Fitting a Minibinder to a Colicin D Immunity Protein Domain

How does a small helical protein cover a greasy surface that has charges along its rim? Nonpolar side chains need snug neighbors, while polar groups that lose water need new partners. That was the problem posed by a mostly helical site on a colicin D immunity protein domain-containing protein from Staphylococcaceae. Every structure and binding outcome here was computed, and none was measured.

The target sequence was: MEDKEMLMMIIKDYIEKKITTEIFQRYYFSIYNFYIDYDELNEFDYENFKKVSELVDFYDDNDEVEYPHFNNRKYFDEKIHEIYNNLLY

The starting binder, of 89 residues, was: MSEKEESLEEAERITDGLEEVAEEGYDKDDEEDVEEFVDEVLEVAADEGVNLSEEVAEMFADAFLAKRAGEVSAETFKLFQIGLAAALQ

The target offered a nonpolar patch of Met6, Met9, Ile10, Ile23 and Ile31, along with aromatic Tyr27 and Tyr35 and charged Asp13, Glu22 and Arg26. The binder met it mainly through helices 3 and 4. Each mutant carried several substitutions in the binder and was compared with the running best, initially the starting design.

We began with Phe60→Trp + Ala85→Val, which, taken as a pair, appeared to disfavor predicted binding. Phe60 in helix 3 had grazed the target's Tyr27, and Ala85 in helix 4 had rested against its Tyr35. Both replacements were larger, so crowding was possible, but the model could not place the mutant reliably.

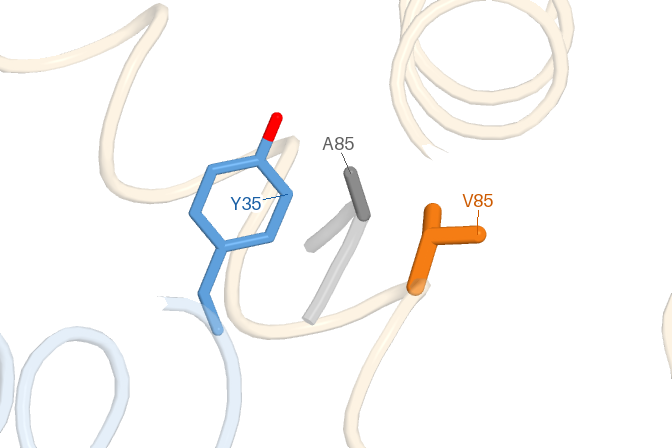
Ala85→Val beside target Tyr35, with the old side chain gray, the new one orange and target residues blue. These views use one predicted model apiece and draw its polar contacts as dashes; a bond that most other predictions lack is treated as absent in the text.

If I had to sum up the prediction for Leu8→Phe + Glu75→Met in a word, it would be worse. Leu8 in helix 1 had only brushed target Tyr35, while Glu75 in helix 4 lay against target Met9. Methionine might seem a natural partner there, but no dependable arrangement emerged.

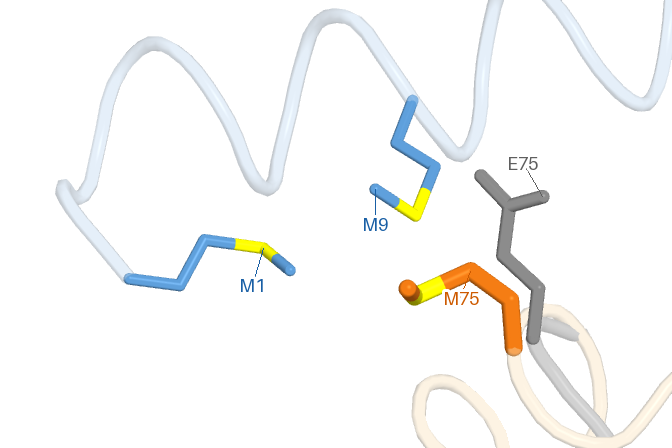
Glu75→Met with target Met1 and Met9.

Against the target, the Leu8→Met + Ile82→Gln form was predicted to perform worse than the running best. Ile82 in helix 4 had nestled among target Met6, Ile31 and Tyr35. A long amide may have suited that pocket poorly, though the mutant's position was too uncertain to tell.

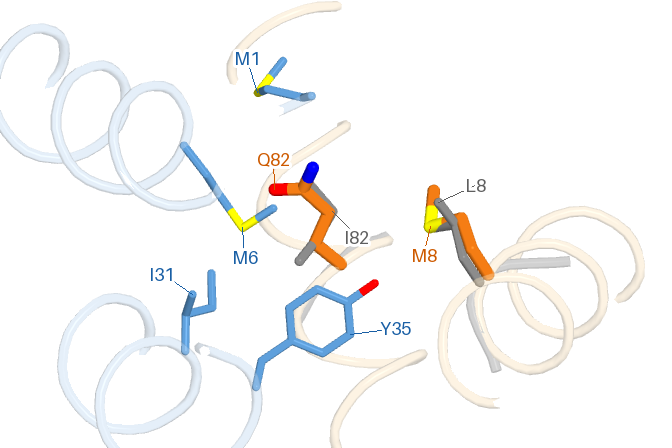
Ile82→Gln and Leu8→Met, laid onto the earlier design's pose, with target Met6, Ile31 and Tyr35.

In silico, Glu75→Phe + Leu79→Ile + Phe80→Tyr was expected to lower affinity. All sat in helix 4, where Glu75 had met target Met9, Leu79 had covered Met9 and Ile10, and Phe80 had reached Ile23 and Tyr27. Without a trustworthy complex, the contacts offered no explanation.

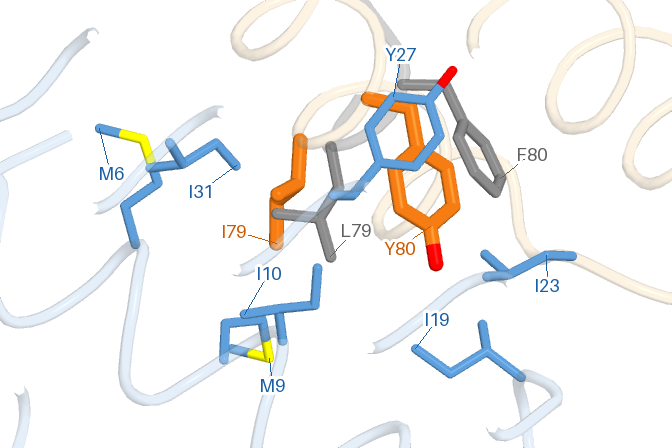
Leu79→Ile and Phe80→Tyr with target Met9, Ile10, Ile23 and Tyr27.

The model said Lys4→Ile + Met59→Val + Gly83→Leu weakened the interface, and it found no convincing placement. Lys4 in helix 1 had formed a salt bridge with target Asp3 and a hydrogen bond to the Tyr35 backbone, both impossible for isoleucine's side chain. Valine shortened helix 3's reach toward target Arg26 and Tyr27, while leucine added bulk where Gly83 had skimmed Tyr27, Ser30 and Ile31.

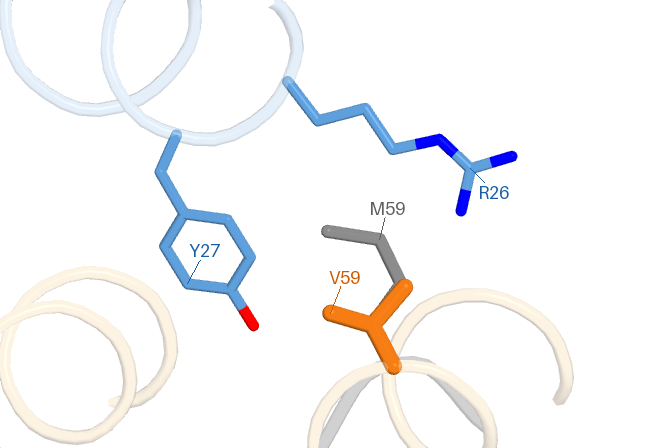
Met59→Val, laid onto the earlier design's pose, with target Arg26 and Tyr27.

For the complex, Met59→Tyr + Phe60→Leu + Ala85→Ser was a predicted affinity-reducing change. A rigid ring replaced the flexible methionine beside target Arg26 and Tyr27, the neighboring phenylalanine shrank, and a hydroxyl appeared where alanine had faced target Tyr35. The docking was too doubtful to separate these effects.

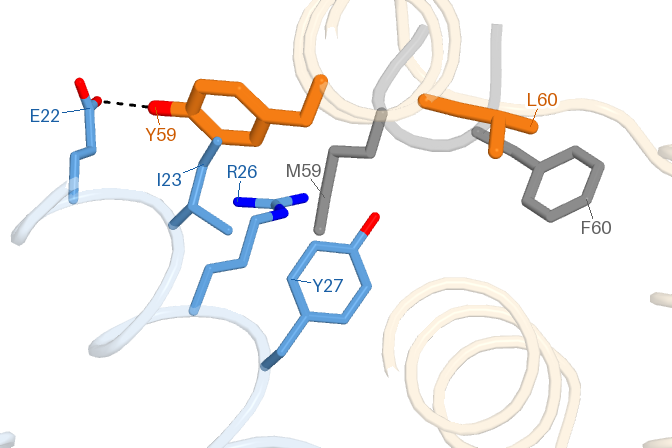
Met59→Tyr and Phe60→Leu with target Glu22, Ile23, Arg26 and Tyr27.

Taken together, Leu8→Ile + Phe80→Trp appeared to disfavor binding in the model. Leu8 had been marginal, whereas Phe80 had leaned on target Ile23 and Tyr27. Perhaps the indole was too broad for that spot, although no reliable structure confirmed it.

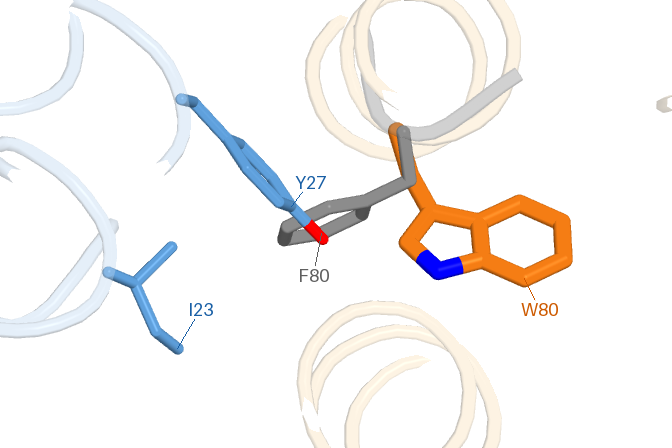
Phe80→Trp with target Ile23 and Tyr27.

In a word, the forecast for Leu8→Met + Met59→Lys + Glu75→Met was worse. Lysine put a positive charge where Met59 had touched the target's Arg26, inviting repulsion, and the charge beside target Met9 was removed. The binding geometry was unresolved, and the starting design remained the running best.

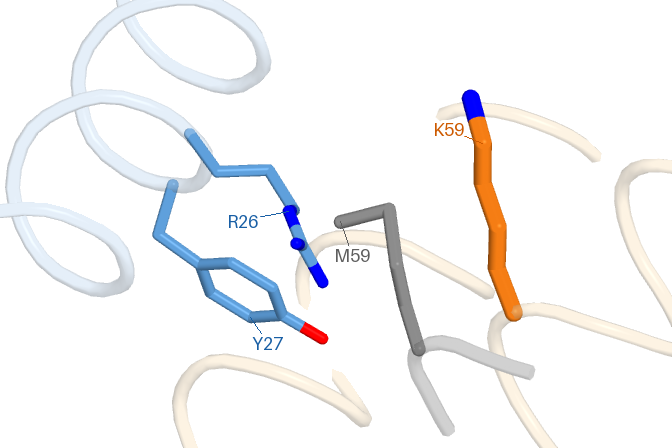
Met59→Lys with target Arg26 and Tyr27.

The Ala63→Ile + Thr76→Ser + Phe80→Tyr form was predicted to perform better than the running best, and replaced it. Ala63 in helix 3 had made no lasting contact, but isoleucine reached target Tyr27. Ser76 kept threonine's hydrogen bond to target Asp13. Tyr80 added its own bond to Asp13, retained Tyr27 and exchanged Ile23 for Ile10 and Ile19.

The binder also shifted, with its Glu58 pairing with target Arg26 and its Lys4 leaving target Asp3. Tyrosine plausibly suited a site where a carboxylate bordered nonpolar residues, yet it had also appeared in a losing mutant, so context mattered.

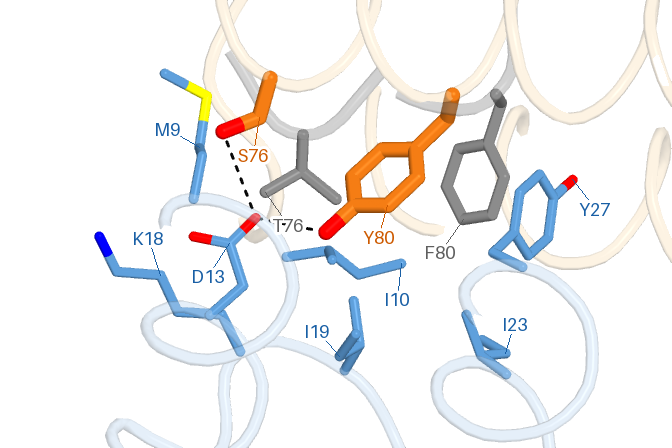
Phe80→Tyr and Thr76→Ser with target Ile10, Asp13, Ile19, Ile23 and Tyr27.

In silico, Leu79→Val + Ile82→Thr was expected to raise affinity greatly, and both were carried forward. In the shifted pose, Leu79 had touched target Met6, Met9, Ile10 and Ile31. Valine traded Ile31 for Met1, and threonine kept isoleucine's contacts with Met6 and Tyr35. Binder Ala86 moved from target Ser30 to Phe34. Smaller side chains may have let helix 4 seat more comfortably, though these modest contact changes hardly explained so large a gain.

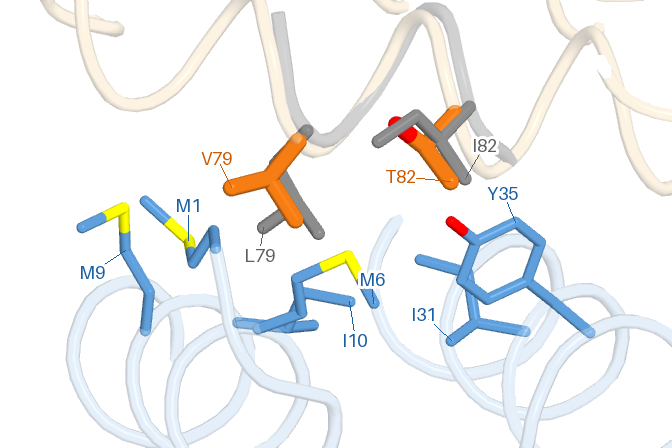
Leu79→Val and Ile82→Thr with target Met1, Met6, Met9, Ile10, Ile31 and Tyr35.

According to the model, Val79→Leu + Tyr80→Leu weakened the interface severely. Leu79 lost target Met1 and Met6. Leu80 lay against Ile23 and Tyr27, but gave up Ile10, Ile19 and the hydrogen bond to Asp13, having no hydroxyl to offer. A new salt bridge between binder Asp62 and target Arg26 evidently did not compensate.

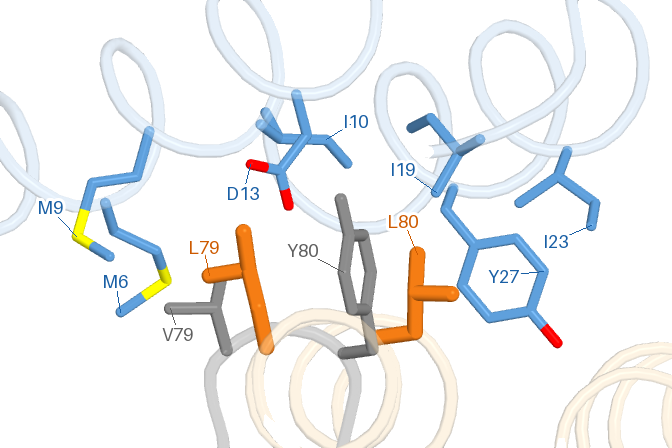
Val79→Leu and Tyr80→Leu with target Met6, Ile10, Asp13, Ile19, Ile23 and Tyr27.

For the complex, Asp62→Lys + Ile63→Leu + Ala87→Met was a predicted affinity-enhancing change, and it became the running best. Asp62 in helix 3 had rested on target Ile23, close to the like-charged Glu22. Lysine removed that pairing while scarcely meeting Ile23, which Leu63 now covered along with Tyr27.

In helix 4, Ala87 had offered a backbone hydrogen bond to target Ser30, whereas methionine stretched across Arg26, Tyr27 and Ser30. Binder Met59 also gained target Glu22 and Ile23. Reduced repulsion and broader coverage seemingly outweighed the loss of binder Glu58's salt bridge.

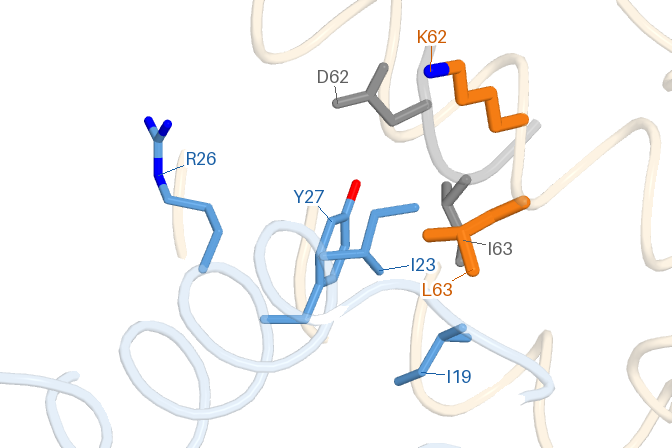
Ile63→Leu and Asp62→Lys with target Ile19, Ile23, Arg26 and Tyr27.

Taken as a set, Leu8→Tyr + Ser76→Trp + Tyr80→Arg appeared to disfavor predicted binding strongly, and yielded no credible pose. Besides enlarging peripheral Leu8, it removed both hydroxyls that had bonded to target Asp13. Arginine could in principle pair with aspartate, but probably made a poor substitute for a ring among target Ile10, Ile19 and Tyr27.

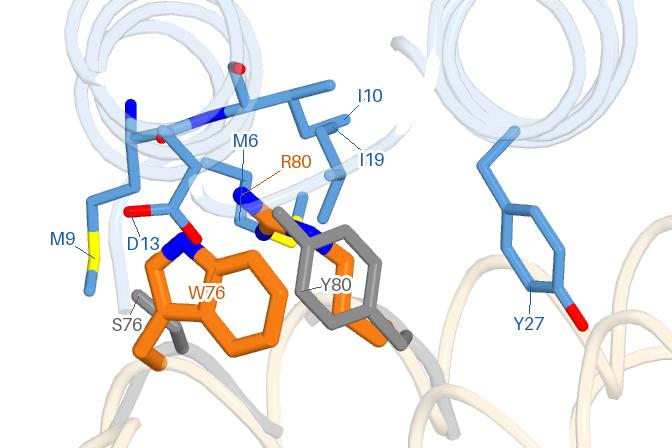
Tyr80→Arg and Ser76→Trp, laid onto the earlier design's pose, with target Ile10, Asp13, Ile19 and Tyr27.

If I had to sum up the prediction for Ser76→Gln + Val79→Leu, it would be much worse. Glutamine still bonded to target Asp13, and leucine exchanged target Met1 for Met9. Farther away, binder Met59 lost target Glu22 and binder Leu63 lost target Ile23. The longer side chains may have nudged the binder out of place, even with the hydrogen bond preserved.

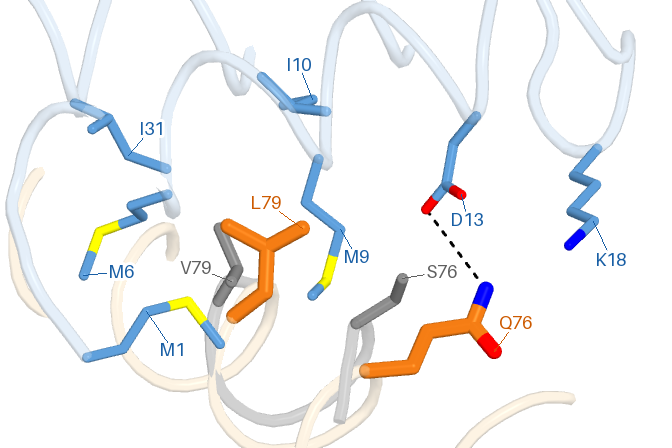
Val79→Leu and Ser76→Gln with target Met1, Met6, Met9, Ile10 and Asp13.

Against the target, the Glu75→Leu + Met87→Leu form was predicted to perform worse than the running best. Leu75 touched target Met1 and Met9 just as glutamate had. Leu87 kept only Ser30, losing Arg26 and Tyr27, although binder Gly83 gained a backbone hydrogen bond to Ser30. Leucine's shorter reach at 87 was a plausible cause, but was not tested alone.

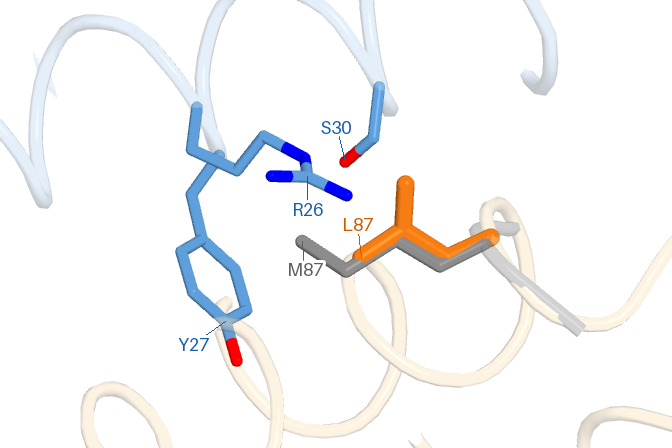
Met87→Leu with target Arg26, Tyr27 and Ser30.

In silico, Leu8→Ala + Thr82→Ile + Leu84→Asp was expected to lower affinity sharply. Ala8 lost a faint contact with target Tyr35. Thr82 had by then touched only Tyr35, and isoleucine added Met6 and Ile31. In helix 4, Leu84 had just brushed target Tyr27, whereas aspartate pressed against it and formed a hydrogen bond. These gains did not explain the outcome, but partly burying a charge or weakening the binder's own core might have been costly.

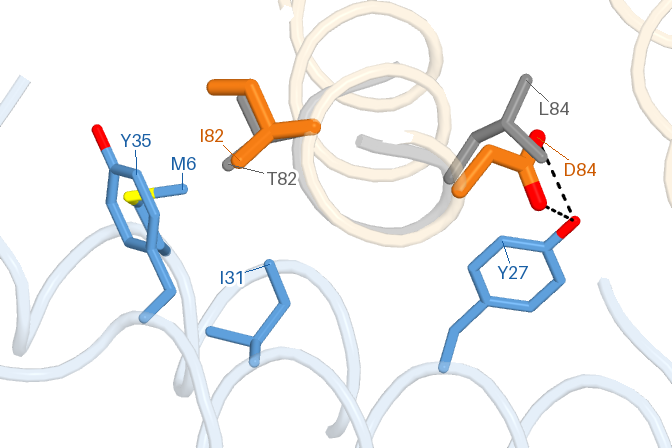
Thr82→Ile and Leu84→Asp with target Met6, Tyr27, Ile31 and Tyr35.

The overall best therefore carried Asp62→Lys + Ala63→Leu + Thr76→Ser + Leu79→Val + Phe80→Tyr + Ile82→Thr + Ala87→Met. It was predicted to bind far better than the start, with a confidently modelled interface.

Its sequence was: MSEKEESLEEAERITDGLEEVAEEGYDKDDEEDVEEFVDEVLEVAADEGVNLSEEVAEMFAKLFLAKRAGEVSAESFKVYQTGLAAMLQ

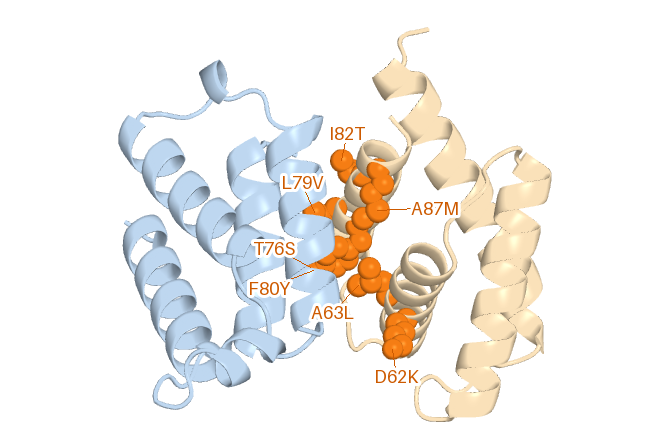
The whole final complex, with the target pale blue, the binder pale orange and side chains that differ from the start as orange spheres.

So what did this target want? With the caution that no substitution was tested alone, the predictions favored a compact face on helix 4: a small hydroxyl at 76 for target Asp13, valine at 79 against Met1, Met6 and Ile10, and threonine at 82 against Tyr35. Tyrosine at 80 served both chemistries, bonding to Asp13 while its ring met Ile10, Ile19 and Tyr27.

Around target Ile23, Arg26 and Tyr27, the predictions favored nonpolar side chains with reach, namely methionine at 59 and 87 and leucine at 63. At the edges, binder Lys4 held target Tyr35, Glu55 paired with target Arg26, Glu75 lay against target Met1 and Met9, and Ala86 met target Ser30. The predictions argued against an acid at 62 near target Glu22, extra bulk at 76, 79 or 82, losing the tyrosine at 80, and assuming that more contacts meant a better fit.